Substitutions in a minibinder against a bacterial HTH cro/C1-type domain-containing protein

Target sequence: MEQVSLKIGERLKEIRNTRHLTLDEAAELTGVSKPMLGQIERGQSSPTINVLWKISTGLKIPLSFFCRQPETEYTVAGLSEKEMITEEDGGMRAYPLFPFDPARNVEVFYIEFDAGVQHDSMPHVEGVEEYIFLVQGALKMIIGGKEVVLQEKQSIRFGADISHTYHNVSDEVCTVYNVIFYPDN

Starting minibinder: MSEEKEDLIEFLEYLMELAEKEGKKDLAASLEDLYEKLVKSKKYPRSYYPFDRKVKIILEELQ

The two are predicted to dock like this:
Amino acid sequence: MEQVSLKIGERLKEIRNTRHLTLDEAAELTGVSKPMLGQIERGQSSPTINVLWKISTGLKIPLSFFCRQPETEYTVAGLSEKEMITEEDGGMRAYPLFPFDPARNVEVFYIEFDAGVQHDSMPHVEGVEEYIFLVQGALKMIIGGKEVVLQEKQSIRFGADISHTYHNVSDEVCTVYNVIFYPDN
Amino acid sequence: MSEEKEDLIEFLEYLMELAEKEGKKDLAASLEDLYEKLVKSKKYPRSYYPFDRKVKIILEELQ
């Protein structure tokens, strides 16, 4: 509770400075009083849900902005066994390379499918798109009832808000990179 | 668990505590449902997306 409240204050001050807004200007945009905004920024007051909502809507930022890390110039990602997600009784292994980022609305995985493994995916939220970049093996996909087979070094973009199936039809481990784009709010 | 997911979980716990302290029973229940889905998601892709959209809908319906 207290640690999150301090982070909210730090992030609020950061966006206000980035946009060159005074406390008076931020108060006008949000409908939250100047003294209250100041107290929040300094970690002296914990905002109510309504106050957080007013700040978010008035500054036109998502609520998740307050819990995000500041931007860096670059990030190097690798495979983490600790962060690996398994499906299909361990026959499918998904490694988060770039976990969901609310500011970019994107998520990136490196995925291994054991030979013969099939994974049925439920439709995502409307407007979600996916890219699959095939590195090794062959991957049969069924997208909305239509079949396509990817060979090594082929790639596909598809609307993932319909049902889709992944099937490693090769006799070796199939490896892909998967980029998932989420629609704006 | 990724750092981003941990941050979202912590933030959601904070929002749940605020809703409870403010006596907003229906809001707290809706946030708890989202929290359970976020914490328990082990599936690909993870079920916590879209966090901001779900929270926005909850707040708009219960404000």

Every structure and binding outcome here comes from prediction rather than measurement.

The first step is E3L/Y14I, and predicted affinity decreases relative to the starting design. The binder's Glu3 only grazes the target, but its Tyr14, on helix 1, lies against target Met1, Val4, Ser5 and Ile8 and hydrogen-bonds to Ser46. Isoleucine has neither the broad ring nor the hydroxyl, which is the likelier reason the variant cannot be placed with confidence.

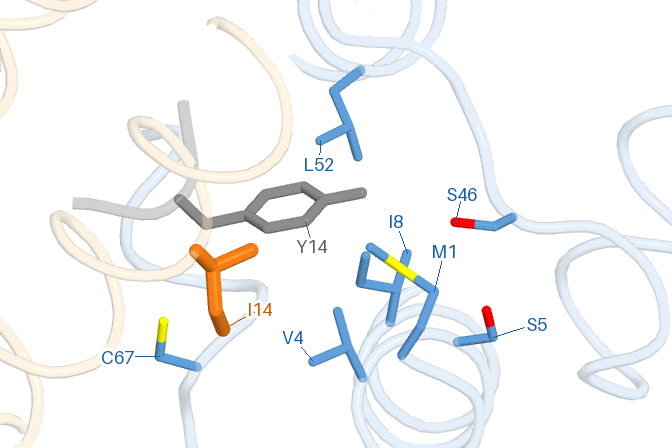
Y14I beside target Met1, Val4, Ser5, Ile8 and Ser46, with the old side chain gray, the new one orange and target residues blue. The close-ups each come from a single predicted structure, whose polar contacts are dashed; the discussion ignores those that don't recur across predictions.

The predicted outcome for E10V/F11Y, against the same parent sequence, is a loss. On binder helix 1, Glu10 rests on target Val4, while Phe11 sits among target Val4, Ile8, Leu63, Phe66 and Cys67. No reliable pose emerges. A hydroxyl may be costly in so greasy a pocket, though the shorter Val10 could also contribute.

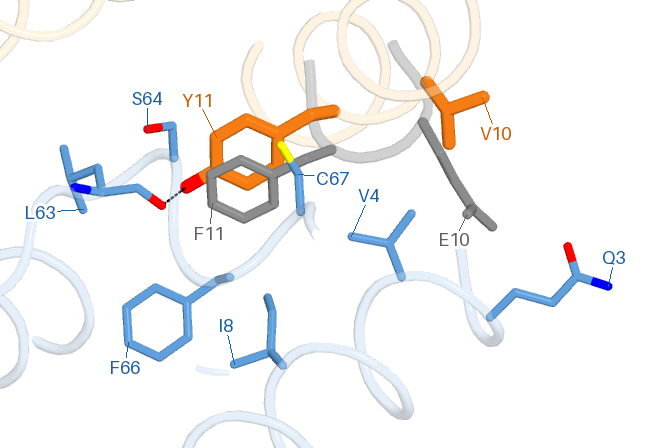
F11Y and E10V near target Val4, Ile8, Leu63, Phe66 and Cys67.

In silico, the K43L/D52S variant's affinity declines relative to the parent sequence. The binder's loop residue Lys43 hardly meets the target, whereas its Asp52, on helix 3, lies on target Pro62 and hydrogen-bonds to Ser64 and to the backbone of Leu63 and Ser64. Serine is probably too short to keep that network, although the variant's placement is too uncertain to tell.

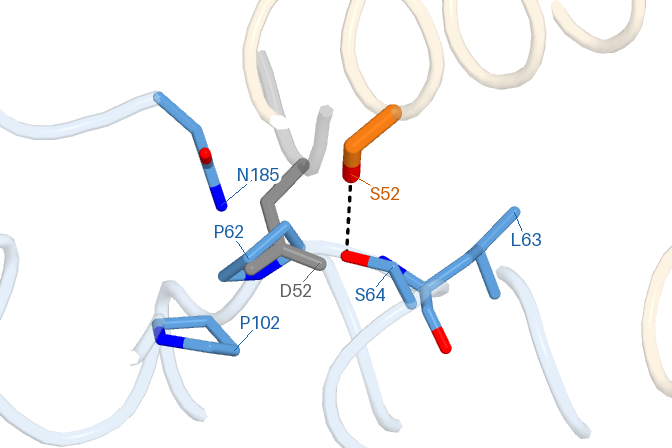
D52S beside target Pro62, Leu63 and Ser64.

For this binder, E4S/L27N is predicted to hinder binding. Binder Glu4, on helix 1, only brushes target Pro99 and Phe100, and binder Leu27, on helix 2, covers target Ile49. The model finds no convincing arrangement for the variant. Asparagine is a poor partner for isoleucine and may also loosen the binder's own packing.

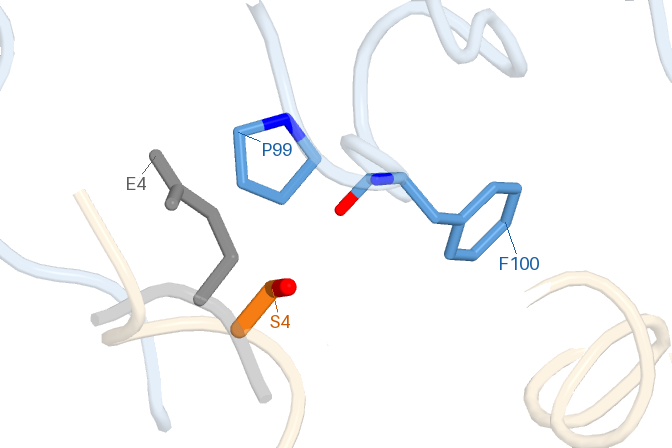
E4S near target Pro99 and Phe100.

With D7N/P45A, the computed affinity is an improvement over the parent sequence. On binder helix 1, Asp7 gives up a salt bridge with target Lys7, and the neutral Asn7 lies against target Cys67. At the start of helix 3, Pro45 leans on target His124, while Ala45 has no consistent partner. The binder shifts, bringing its Tyr48 onto target Ser64 and Arg68 and losing backbone hydrogen bonds to target Glu83 and Glu87. The benefit may come from this reseating, and both substitutions carry forward.

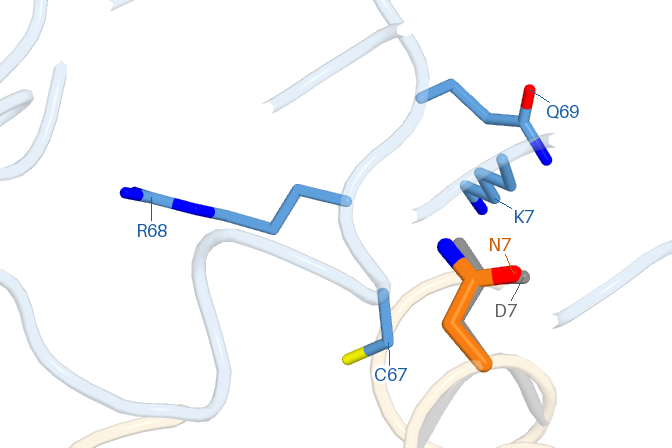
D7N near target Lys7, Cys67 and Arg68.

Predicted affinity following K43P/K56L decreases from that of the new parent sequence. Binder Lys43 has no regular contact, and binder Lys56, on helix 3, lies along target Trp53. The variant has no dependable pose. Leucine is chemically reasonable beside tryptophan, so proline's restriction of the loop backbone is a possible culprit, but this step cannot separate the two.

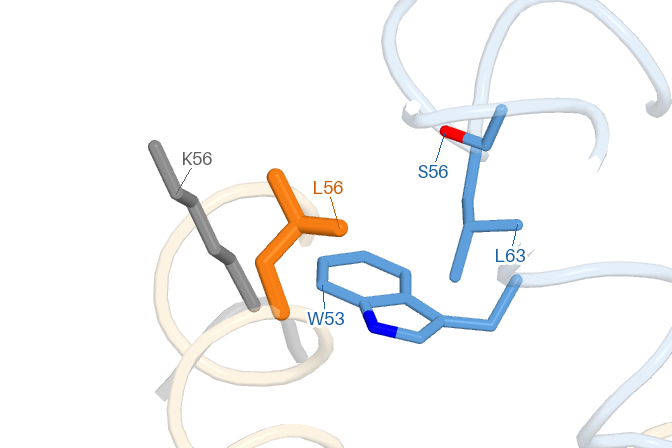
K56L near target Trp53, Ser56 and Leu63.

The modelled outcome for D52E/K56S is a large loss, and the binder's position becomes uncertain. Glutamate keeps the charge of binder Asp52 but adds a methylene, probably overshooting the hydrogen bonds with target Ser64. Serine at binder position 56 also removes most of the chain that covers target Trp53.

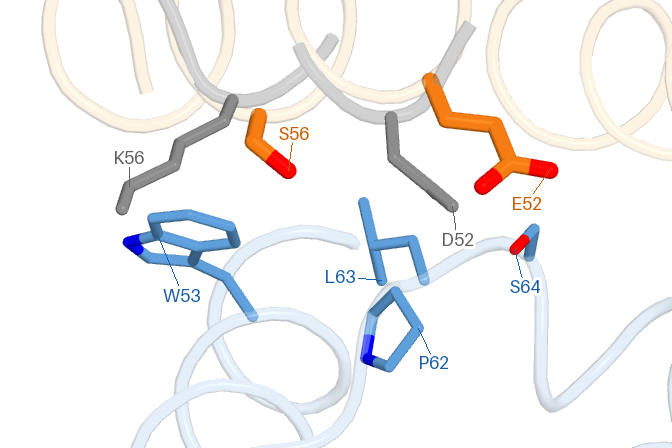
D52E and K56S beside target Trp53, Pro62, Leu63 and Ser64.

In silico, F11M/D52N improves affinity over the parent sequence. Binder Phe11 touches target Ile8, Leu52, Leu63, Phe66 and Cys67, whereas Met11 settles on Leu63, Ser64 and Cys67. Binder Asn52 keeps aspartate's reach, its contact with target Pro62 and its hydrogen bond to the Ser64 side chain, though not the backbone bond. The pose moves again: binder Glu4 and Leu8 engage target Ser64 as binder Tyr48 and Phe51 leave it. A flexible methionine and an uncharged amide may suit this arrangement, and the pair is kept.

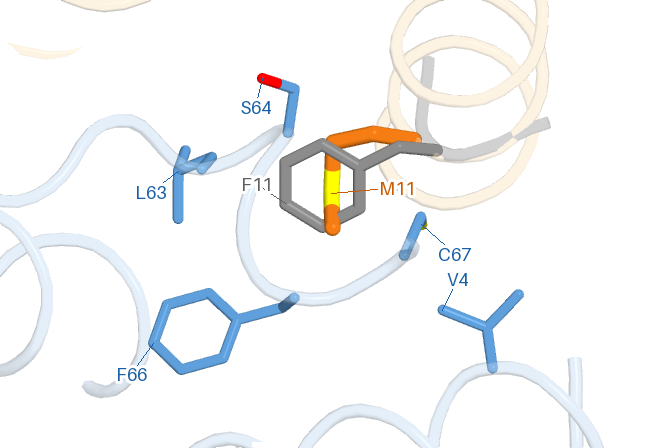
F11M near target Leu63, Ser64, Phe66 and Cys67.

E22K/N52Q is expected to hinder binding severely, compared with this updated parent sequence. Binder Glu22, on helix 1, lies against target Thr48 and Ile49 and accepts a hydrogen bond from the Ile49 backbone, which a lysine side chain cannot do. Glutamine at binder position 52, like glutamate earlier, may be too long for its place at target Ser64. No trustworthy pose remains to distinguish these explanations.

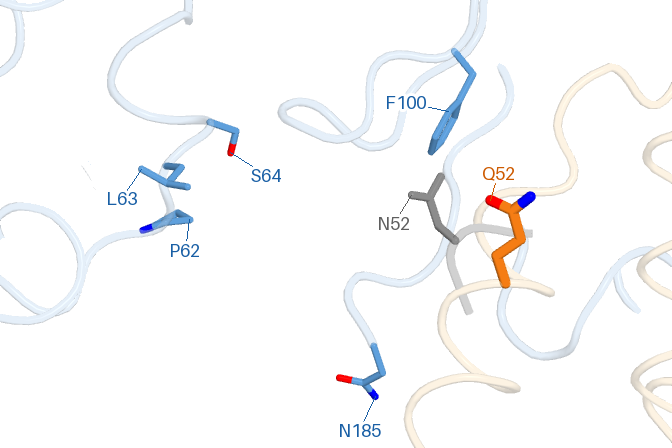
N52Q beside target Pro62, Leu63 and Ser64.

For S47A/Y49I, the prediction is a steep decline from the parent sequence. Both sit on binder helix 3. Ser47 hydrogen-bonds to target Tyr182, and Ala47 makes no lasting contact. Binder Tyr49 spreads over target Phe100, Val125, Tyr182 and Pro183 and hydrogen-bonds to the backbone of Pro183 and Asp184, while Ile49 reaches only Val125 and Tyr182. Losing that ring and its hydrogen bonds seems the main cost, and new contacts elsewhere evidently do not repay it.

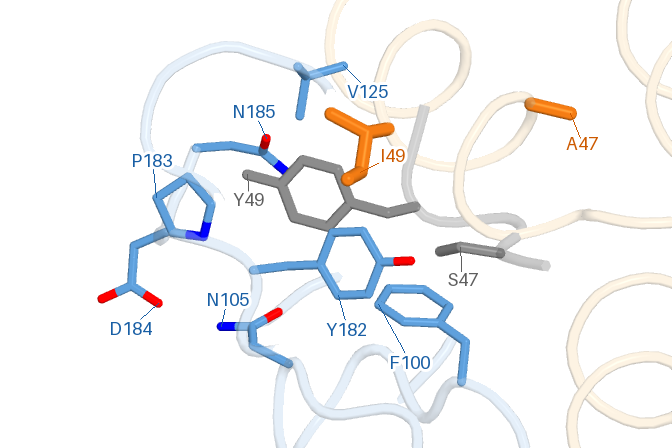
Y49I and S47A near target Phe100, Val125, Tyr182, Pro183 and Asp184.

Modelled affinity following N52A/K56V decreases sharply, and the complex is no longer well defined. Alanine cannot make the hydrogen bond from binder Asn52 to target Ser64. Valine cannot replace the one that binder Lys56 now makes to the backbone of target Asn185, and its branching close to the main chain is unfavorable in a helix.

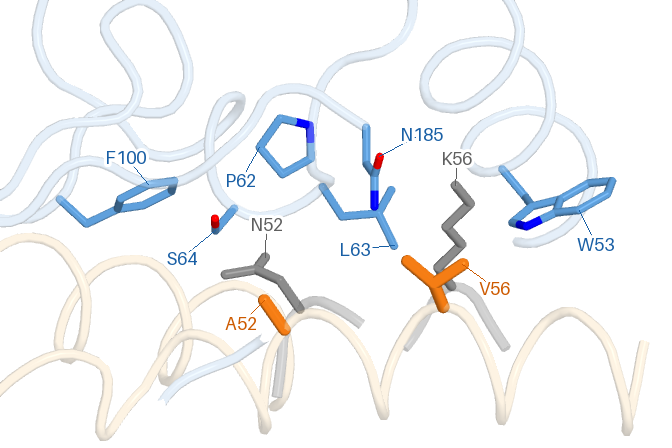
N52A and K56V near target Trp53, Pro62, Ser64 and Asn185.

The predicted outcome for V55M/K56L, compared with the parent sequence, is a gain. On binder helix 3, Val55 scarcely reaches target Leu63, but the longer Met55 packs against it. Leu56 joins it there, giving up lysine's bond to target Asn185. Binder Asn52 also gains hydrogen bonds to the backbone of target Leu63 and Ser64, so a snugger hydrophobic cover plausibly supports the polar network next door. Both substitutions are retained. The earlier loss with K56L may therefore reflect its proline companion or the different parent sequence.

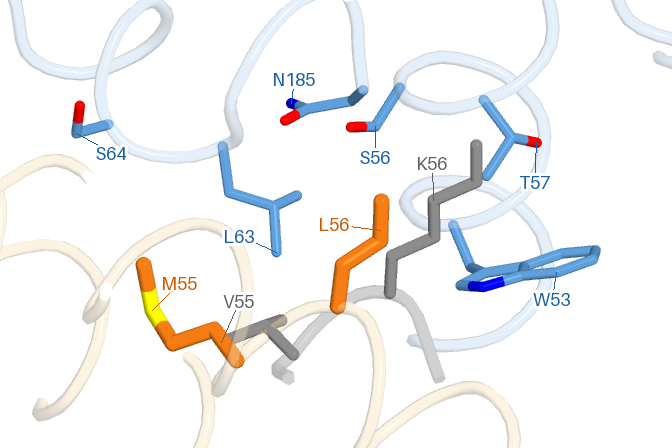
K56L and V55M near target Trp53, Leu63, Ser64 and Asn185.

In silico, M1L/L56M lowers affinity relative to the new parent sequence. The binder's first residue only skims target Glu83 in either form. Binder Met56 keeps leucine's contact with target Leu63 and adds Trp53 and Ser56, so the contacts do not explain the decline.

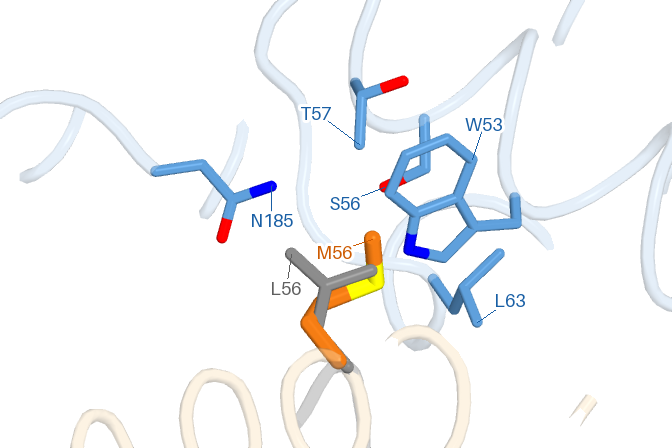
L56M beside target Trp53, Ser56 and Leu63.

E22Q/E60D is predicted to hinder binding greatly. Binder Gln22 loses glutamate's hydrogen bond to the backbone of target Ile49 and is left just grazing Thr48 and Ile49. On binder helix 3, Asp60 still meets target Trp53, as Glu60 does. More distant hydrogen bonds also disappear, including binder Glu4 to target Ser64. Target Ile49 lies at the start of a helix, where exposed backbone NH groups welcome a carboxylate, so the lost charge at position 22 is the likelier cause.

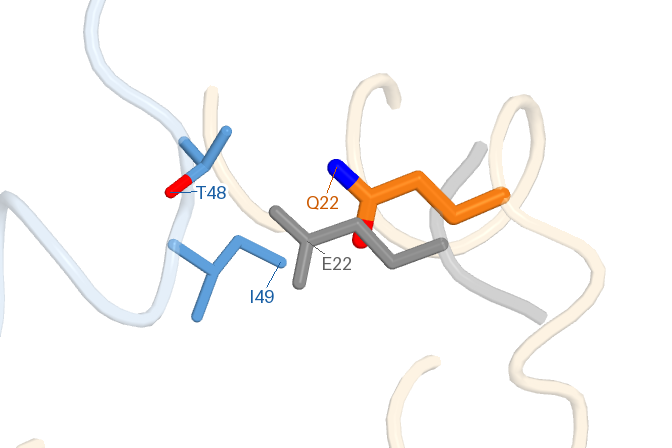
E22Q beside target Thr48 and Ile49.

With K25P/S47H, computed affinity improves over the parent sequence. Binder position 25, on helix 2, has no persistent target contact before or after, and binder His47 gives up serine's hydrogen bond to target Tyr182. The gains are elsewhere: binder Lys43 meets target Ile85, Tyr44 meets target Phe109, and the backbone of binder Tyr49 bonds to target Asn185. Any effect appears indirect, perhaps through proline stiffening the start of its helix. The pair carries forward, and it suggests that the Ser47 bond is dispensable.

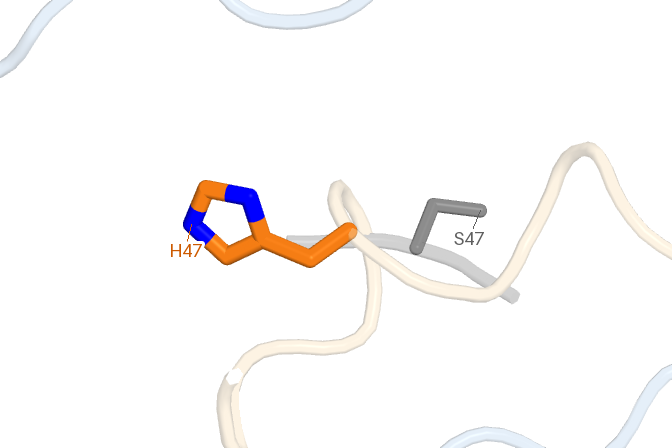
S47H, with no target residue close enough to be drawn.

Predicted affinity following Y14A/Y48S decreases steeply from this parent sequence, leaving no credible pose. Binder Tyr48, on helix 3, has only a glancing contact with target Phe100, but binder Tyr14 covers target Met1, Val4, Ile8 and Leu52 and hydrogen-bonds to Ser5. Alanine would leave that surface bare. Together with the isoleucine variant, this points to a need for the large ring, though neither step changes position 14 alone.

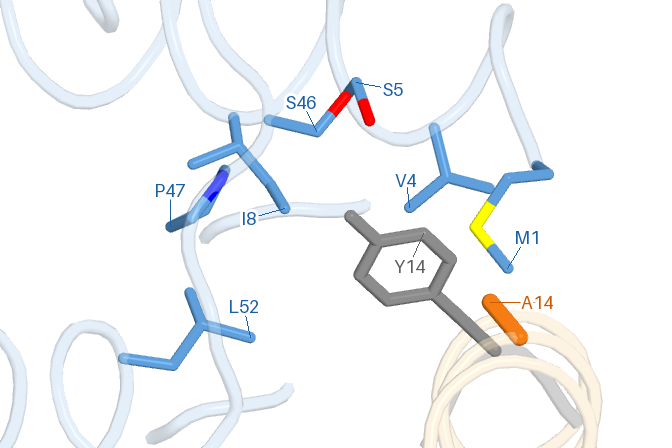
Y14A near target Met1, Val4, Ser5, Ile8 and Leu52.

The modelled outcome for N7M/A45Y is a large loss. Binder Met7 keeps asparagine's contacts with target Cys67 and Arg68 and adds Pro102. Binder Ala45 by now nestles against target Phe100 and Tyr182, whereas Tyr45 lies on target Met92, Phe109 and Ile111 and hydrogen-bonds to Glu87 and Asn178. Meanwhile binder Tyr44 loses its bond to target Glu87, and binder Tyr49 its bond to target Asn185. The bulky ring may win its contacts by displacing its neighbors.

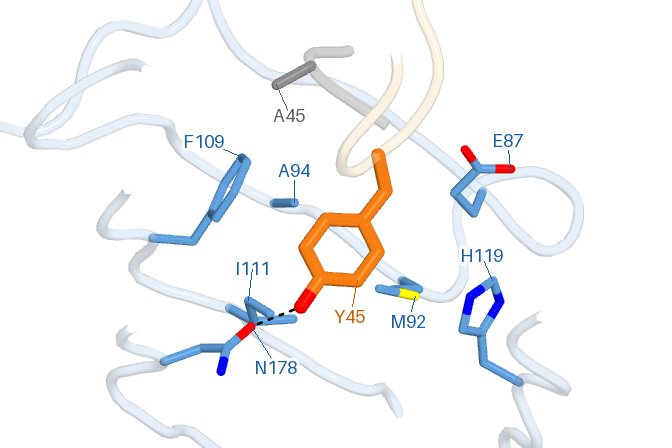
A45Y near target Glu87, Met92, Phe109, Ile111 and Asn178.

The best design overall combines D7N/F11M/K25P/P45A/S47H/D52N/V55M/K56L. It is predicted to bind far better than the starting design, with a confidently modelled interface.

Final minibinder: MSEEKENLIEMLEYLMELAEKEGKPDLAASLEDLYEKLVKSKKYARHYYPFNRKMLIILEELQ

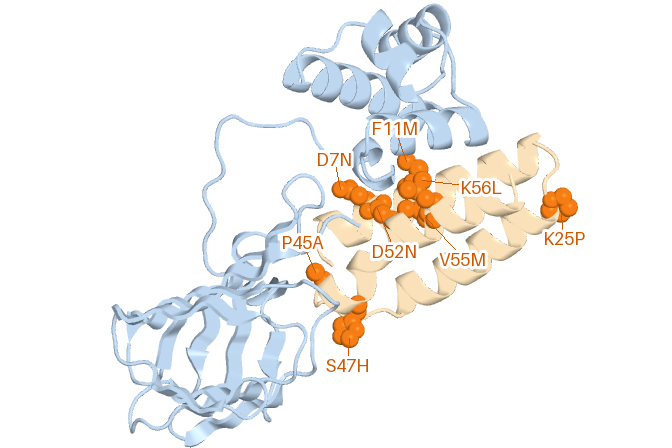
The whole final complex, with the target pale blue, the binder pale orange and the side chains that differ from the start as orange spheres.

The predictions favor a binder that covers this target's hydrophobic patches and secures their edges with well-placed hydrogen bonds, although paired substitutions leave each residue's share an inference. On binder helix 1, they favor tyrosine at 14 over target Met1, Val4 and Ile8, a nonpolar side chain such as methionine at 11 against target Leu63 and Cys67, and asparagine at 7. Target Ile49 appears to want binder Glu22 at its backbone and leucine, as at binder position 27, against its side chain.

On binder helix 3, the preference is for asparagine at 52, sized to bond with target Ser64 and the adjoining backbone, with Met55 and Leu56 covering target Leu63 and Leu59 and Glu60 resting on target Trp53. Binder Tyr49 supplies a ring and hydrogen bonds beside target Phe100 and Tyr182, while a small residue at 45 seems to leave room for binder Tyr44.

The predictions argue against shrinking Tyr14 or Tyr49, adding a hydroxyl at 11, neutralizing or reversing the charge at 22, lengthening or shortening 52, and putting a bulky ring at 45. Extra contacts alone do not ensure better predicted binding, particularly when established hydrogen bonds are lost in making them.